# Extending a sheet: a minibinder for a MAM domain protein

Our starting design is a 73-residue minibinder that lays its second strand alongside a strand of its target, a MAM domain-containing protein from Onchocercidae. The structures and binding outcomes we discuss all come from computational prediction, and none has been measured.

Here is the target: MEEEKYEERRATLSFSYWRSNNISKLDVCIAQQNAFICTYTAPDIVGNELRWIKQKITLSNNLLTPFKIVFRARNIHTPSDIVAVDEIEYSNYPPKAFSSSVCFI

And here is the starting binder: MVIRFRLRVIIQLIDEDDDDVPLVVEIENSFDEEADAEEFAKRVELLTKANIKASGLPYRVEVDYDIEEEEED

Predicted structure:
């Protein structure tokens, strides 16, 4: 088993999200000067279960250049079209963690 | 033929004391009237800045938006 450098570990992003319907979409994307790449799209809700979903994703190694983490809500047409995101934690490389809360209406 | 207005609101949360990865929130929405899109963007800016201030989080909030016409059948 080869020992790998900690600097080769990928950053992780943890968050909770809630969506009121399948019309409204949630993407998680990385924005850089010349690139915008969405690495996660919340899957459609199955059945009638509306609950907070906890998600953890691994971010690309291309994060060595300046970048931004983007939470994108799409198709918000009426006040009943809700995408909420909370409990945002980012663990970067080298390991550094922070927490924040953001709600959408 | 229907003309609608696509709004993108870009909210950057900037920590001046720490150059960690900036957190961005982006909202995309469509409206029948350009004025409604502008009102939505201004409301988002006001509420976001108030919420960050009330939470005590050390972020400076920058909000930008763009509006583009789109044709919808």
């Amino acid at each position: 088993m080869e020992e790998e450098k900690y600097e080769e570990r990928r950053a992780t992003l943890s968050f909770s999200y809630w969506r009121s319907n399948n019309i409204s979409k949630l993407d998680v994307c990385i924005a850089q000067q010349n690139a915008f790449i969405c690495t996660y799209t919340a899957p459609d809700i199955v059945g009638n279960e509306l609950r907070w979903i906890k998600q953890k994703i691994t971010l690309s190694n291309n994060l060595l250049t300046p970048f931004k983490i983007v939470f994108r809500a799409r198709n918000i047409h009426t006040p009943s079209d809700i995408v909420a995101v909370d409990e945002i934690e980012y663990s970067n490389y080298p390991p550094k963690a922070f927490s924040s809360s953001v709600c959408f209406i | 033929m229907v003309i609608r207005f696509r709004l993108r609101v870009i909210i950057q949360l900037i920590d001046e004391d720490d150059d960690d990865v900036p957190l961005v929130v982006e909202i995309e929405n469509s409206f029948d009237e350009e004025a409604d899109a502008e009102e939505f963007a201004k409301r988002v800016e006001l509420l976001t800045k108030a919420n960050i201030k009330a939470s005590g989080l050390p972020y400076r909030v920058e909000v930008d938006y763009d509006i583009e016409e789109e044709e919808e059948d």

Binder P22, V24, E26 and E28 form backbone hydrogen bonds with target I69, F71, A73 and N75. Between them, binder V21, L23, V25 and I27 rest on a largely hydrophobic surface that includes target F67, I69, F71, Y90 and F104. Each substitution we look at is made in the binder, on the best design so far.

## N29R

With N29R, the modelled interface deteriorates. Binder N29, in the second strand, lies against target I76 and hydrogen-bonds to its backbone. The longer, charged arginine may be unable to reproduce that fit here, but the variant cannot be placed reliably enough to tell.

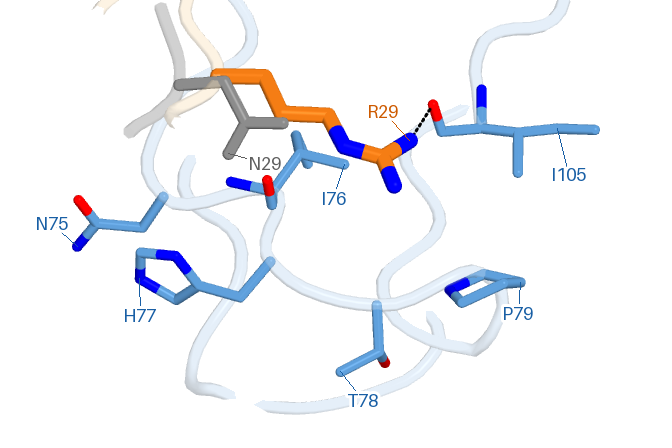
N29R beside target I76 and H77, with the old side chain in gray, the new one in orange and target residues in blue. Dashes in these pictures mark polar contacts in a single prediction; only those that persist from model to model count as bonds in the text.

## E26K

E26K is computed to be unfavorable. Binder E26 pairs through its backbone with target F71 and A73, and rests against R72. The lysine variant has no dependable pose, though putting a positive charge next to that arginine is a plausible cause.

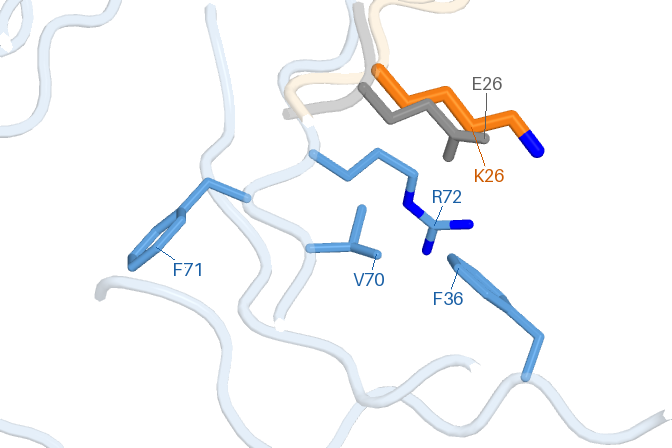
E26K with target V70, F71 and R72.

## Q12F and V25K

When Q12F and V25K come together, the modelled interface deteriorates. Binder Q12, in the first strand, only grazes target K68, while V25 sits against target V102 and F104. Burying lysine there could be costly, but with paired substitutions and an uncertain pose, we cannot blame either one.

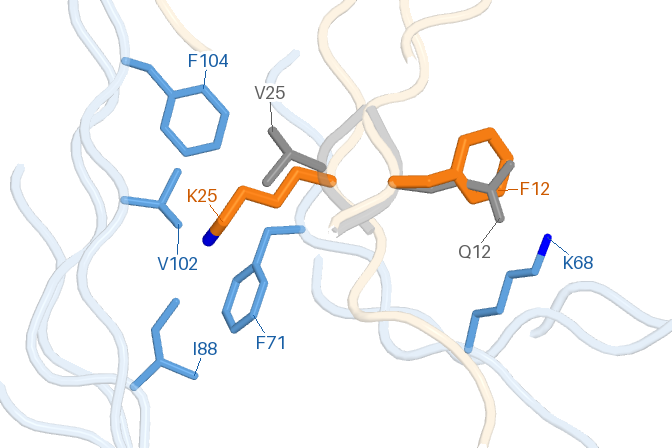
Q12F and V25K laid onto the earlier design's pose, with target K68, F71, V102 and F104.

## N29K

N29K comes out as unfavorable in the computation. Lysine replaces the short amide that bonds to the backbone of target I76, and the binder's position is again unresolved. In this background, neither long, positive side chain appears to stand in for asparagine.

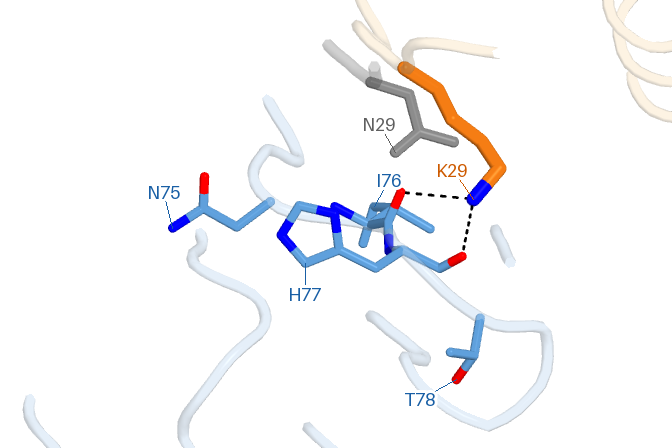
N29K near target N75, I76 and H77.

## V24I

The modelled interface deteriorates with V24I. Binder V24 touches target K68 and V70 while its backbone pairs with I69 and F71. Isoleucine adds just one carbon, which might crowd this spot, but no trustworthy pose emerges to show it.

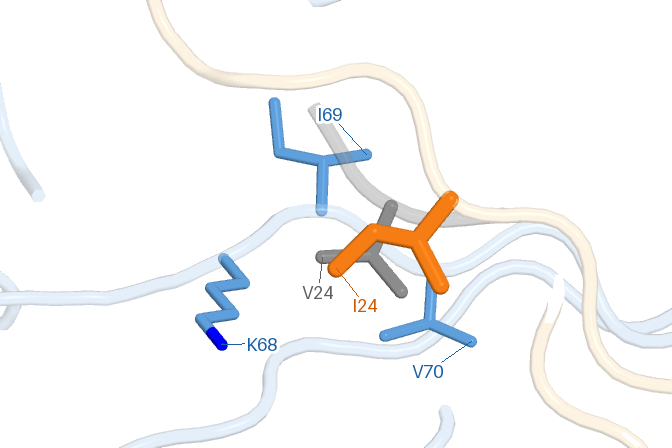
V24I with target K68, I69 and V70.

## P22T and E70I

Combine P22T with E70I, and the modelled interface improves greatly. Binder P22 leans on target K68 and bonds to the backbone of I69. T22 gives up the K68 contact, keeps the I69 bond and adds a backbone bond to F67. Nearby, binder D20 now also pairs with target F67 and touches T65.

Proline has no backbone NH to donate, so replacing it probably lets the strand pairing run farther. Binder position 70, in the third strand, has no lasting target contact as either glutamate or isoleucine. The contacts point to T22, but no variant separates the two substitutions, and we carry both forward.

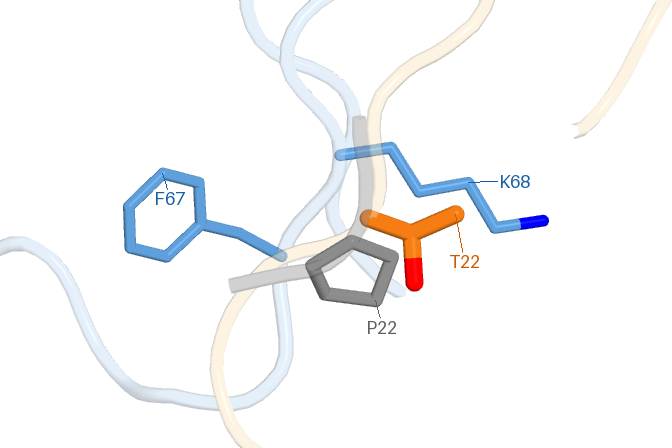
P22T beside target F67 and K68.

## E28F

E28F is computed to be strongly unfavorable. Binder E28 lies against target R74, with backbone bonds to A73 and N75. Phenylalanine touches both R72 and R74, and its backbone pairs with A73 and I76. The ring finds extra contact, then, but we can infer that this does not make up for removing a negative charge beside these arginines.

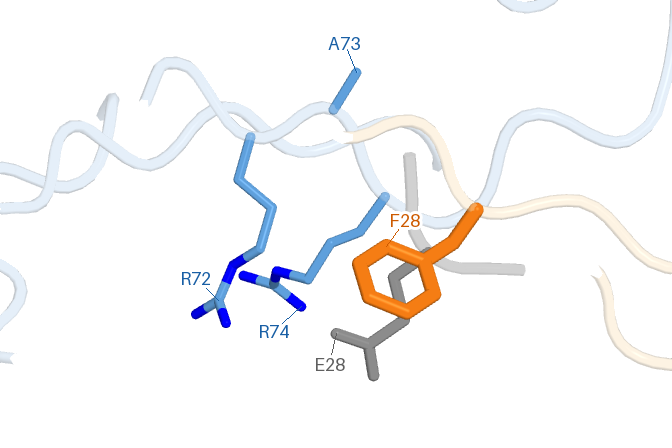
E28F with target R72, A73 and R74.

## N29R alongside T22 and I70

On this background, N29R improves the modelled interface. Arginine stays against target I76 but loses asparagine's hydrogen bonds to the I76 backbone and to H77. The gains lie around it: binder E28 switches its backbone bond from target N75 to I76, binder S30 also pairs with I76, and binder R4 bonds to the backbone of target H77.

Remember that this same substitution was unfavorable in the starting design. Perhaps it helps only once the other end of the strand is secure. We carry R29 forward.

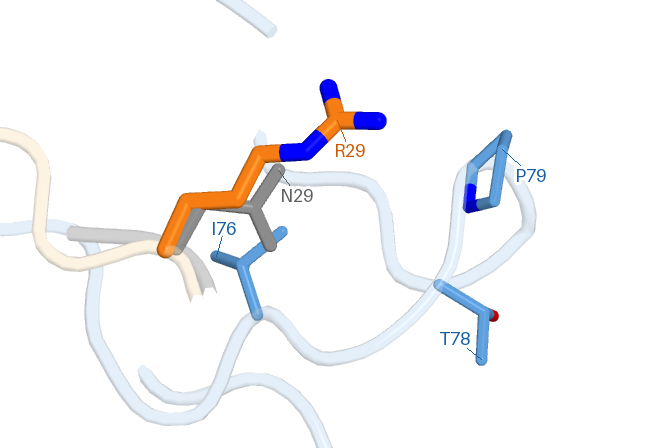
N29R with target I76, T78 and P79, the old binder laid onto the new pose.

## L13Q and D17T

With L13Q and D17T, the modelled interface deteriorates sharply. Binder L13, in the first strand, merely brushes target V102, and the loop residue D17 does the same with target K96. The pair removes a hydrophobic side chain and a negative charge, and the variant has no reliable placement. Such light contacts do not explain so large a loss.

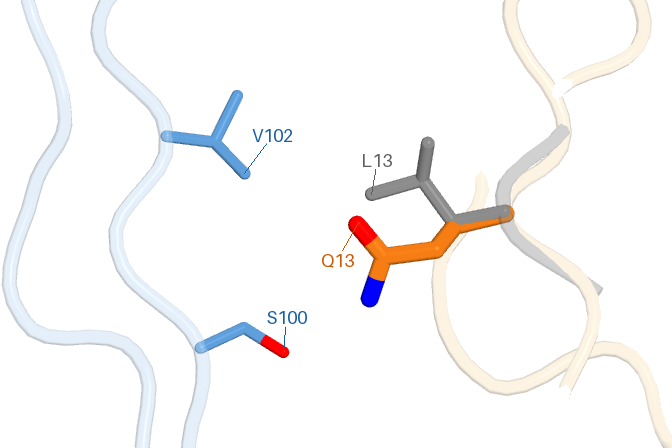
L13Q laid onto the earlier design's pose, with target S100 and V102.

## I11W and R29Y

The pair I11W and R29Y is computed to be unfavorable. Binder position 11, in the first strand, makes no persistent target contact before or after. Y29 keeps the contact with target I76 and adds a hydrogen bond to the backbone of I105. However, binder R4 and S30 lose their bonds to target H77, and binder Y59 loses its bond to target S100. Either bulky ring could be disturbing the fit.

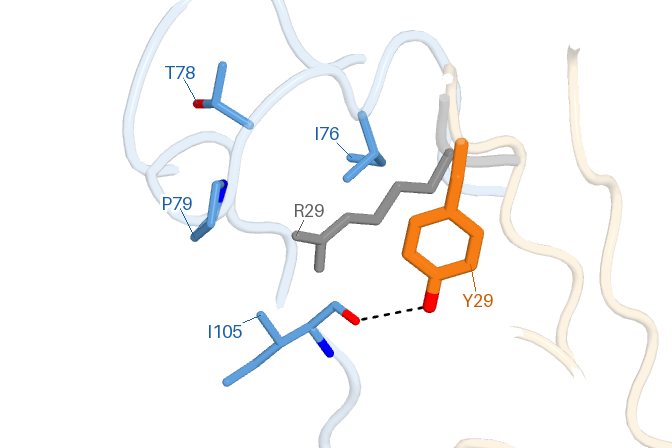
R29Y among target I76, T78, P79 and I105.

## E28A

E28A makes the modelled interface deteriorate severely. Alanine keeps the backbone bond to target A73, but loses both the bond to I76 and the contact with R74. Binder L23 comes away from target F71 and I88, and binder S30 loses its bond to H77, although binder L57 gains contact with target S100.

We have now seen a large and a small nonpolar residue fare badly at binder position 28. That suggests glutamate's charge suits the neighborhood of target R74.

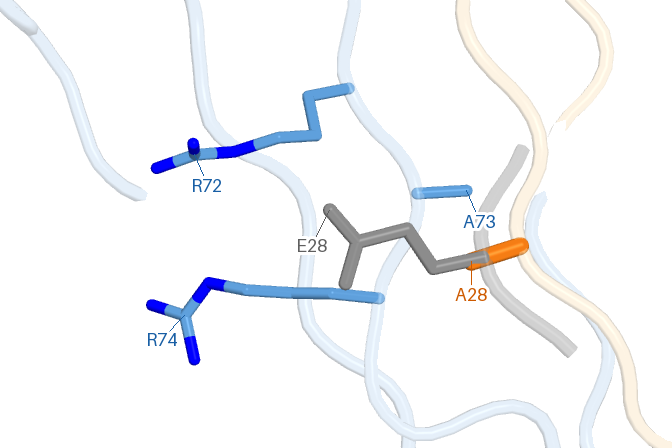
E28A with target R72, A73 and R74.

## V25I

V25I is computed to be favorable. In the best design so far, binder V25 rests on target F104, whereas isoleucine reaches both F104 and F71. Its extra carbon probably fills space between the rings, enough to outweigh the loss of hydrogen bonds from binder R4 to target H77 and from binder Y59 to target S100. We keep I25.

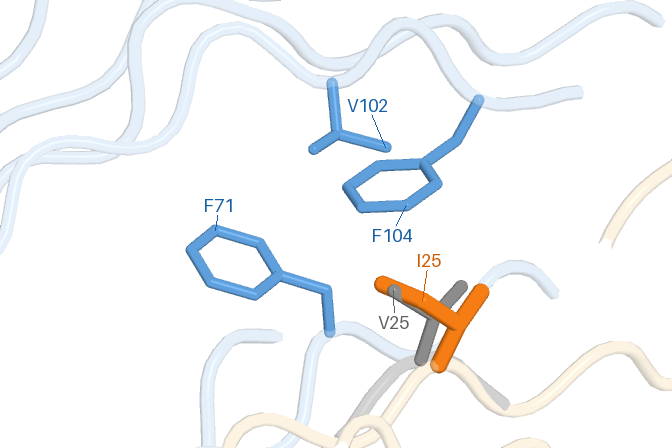
V25I with target F71, V102 and F104.

## D15P and S30T

D15P with S30T leaves the modelled interface essentially unchanged. Binder position 15 is in a loop, with no regular target contact in either form. T30, like serine, pairs with the backbone of target I76 and hydrogen-bonds to H77. Neither substitution is kept.

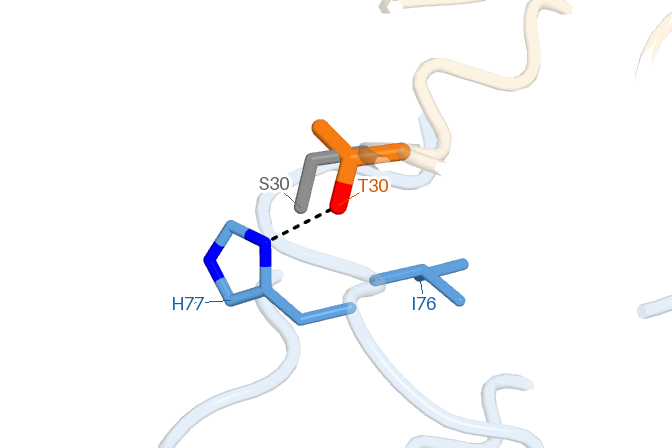
S30T, from the variant that also carries D15P, with target I76 and H77.

## S30T

On its own, S30T is computed to be neutral. The bonds to target I76 and H77 persist, presumably because threonine offers the same backbone and hydroxyl group. The binder keeps S30.

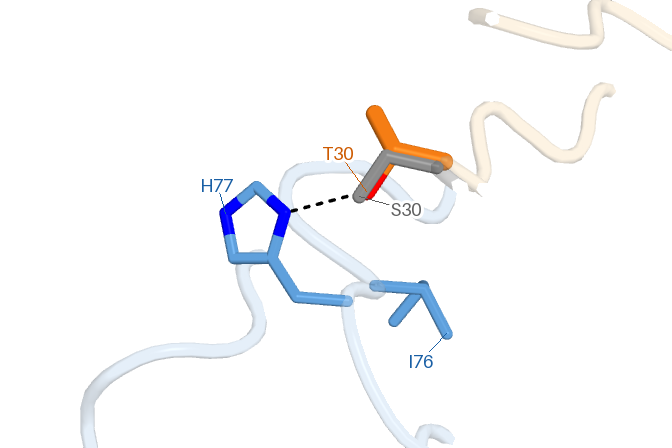
S30T with target I76 and H77.

## F5Y

F5Y makes little difference to the modelled interface. Neither ring at this first-strand position engages the target consistently, so the added hydroxyl has no evident partner there. F5 stays.

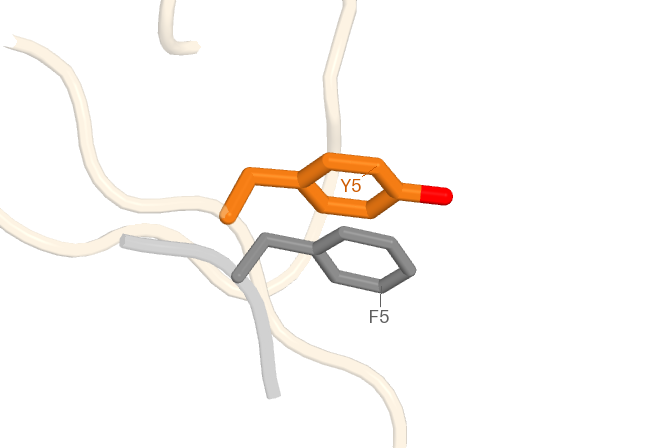
F5Y, with no target residue close enough to draw.

## E38D

The modelled interface holds steady with E38D. This substitution shortens an acidic side chain in the binder's helix, and neither version has a sustained target contact. We stay with E38.

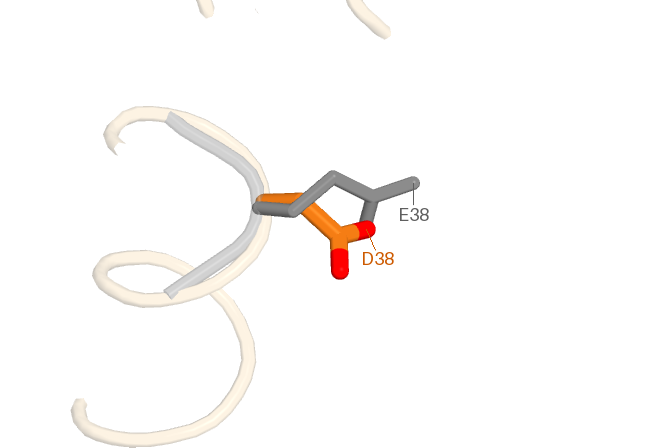
E38D, with the old binder laid onto the new pose and no target residue close enough to draw.

## I10T and L47I

Together, I10T and L47I are computed to have little effect. Binder position 10 is in the first strand and position 47 in the helix, and neither keeps contact with the target before or after. We leave both as they were.

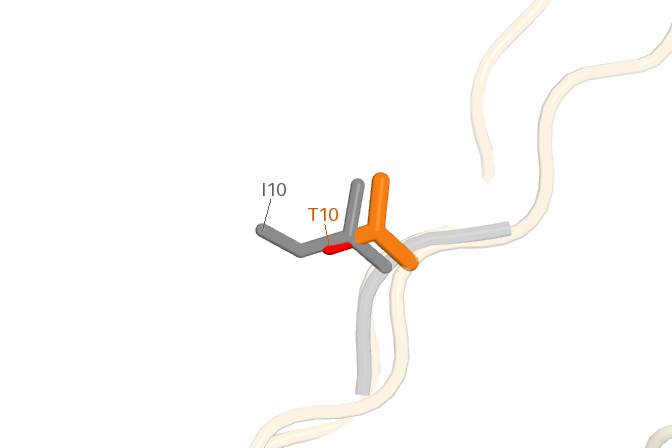
I10T, with no target residue near enough to show.

## The resulting design

The best design overall carries P22T, V25I, N29R and E70I: MVIRFRLRVIIQLIDEDDDDVTLVIEIERSFDEEADAEEFAKRVELLTKANIKASGLPYRVEVDYDIEEIEED

Its modelled interface is greatly improved over the start and is predicted with confidence. Backbone pairing now runs from binder D20 to S30, along target F67 to I76. In addition, binder D18 and D20 form salt bridges with target K96, and binder Q12 hydrogen-bonds to target K68.

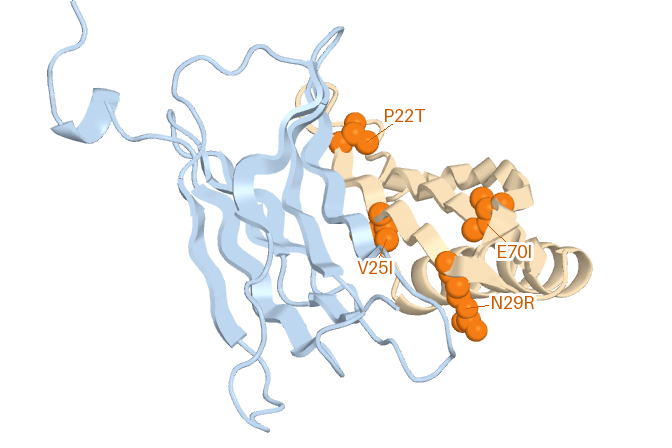
The whole final complex, with the target in pale blue, the binder in pale orange and side chains that differ from the start as orange spheres.

## What this target wants

The predictions favor a binder strand that pairs along the target's exposed edge, through binder positions 20, 22, 24, 26, 28 and 30. The best design has threonine at 22, whose backbone can donate a hydrogen bond where proline's cannot, though it arrived together with I70. Hydrophobic side chains at binder 21, 23 and 25 cover the target's aromatic patch, with isoleucine preferred over valine at 25. At 24, the preference ran the other way when tested in the starting design.

The predictions also favor acidic residues facing the target's positive ones: binder E26 by R72 and E28 by R74, with D18 and D20 reaching K96 in the best design. Serine and threonine serve equally at binder 30, and arginine is favored at 29 only with T22 and I70 in place. What they count against is lysine at 26, phenylalanine or alanine at 28, and the paired substitutions Q12F with V25K, L13Q with D17T, and I11W with R29Y.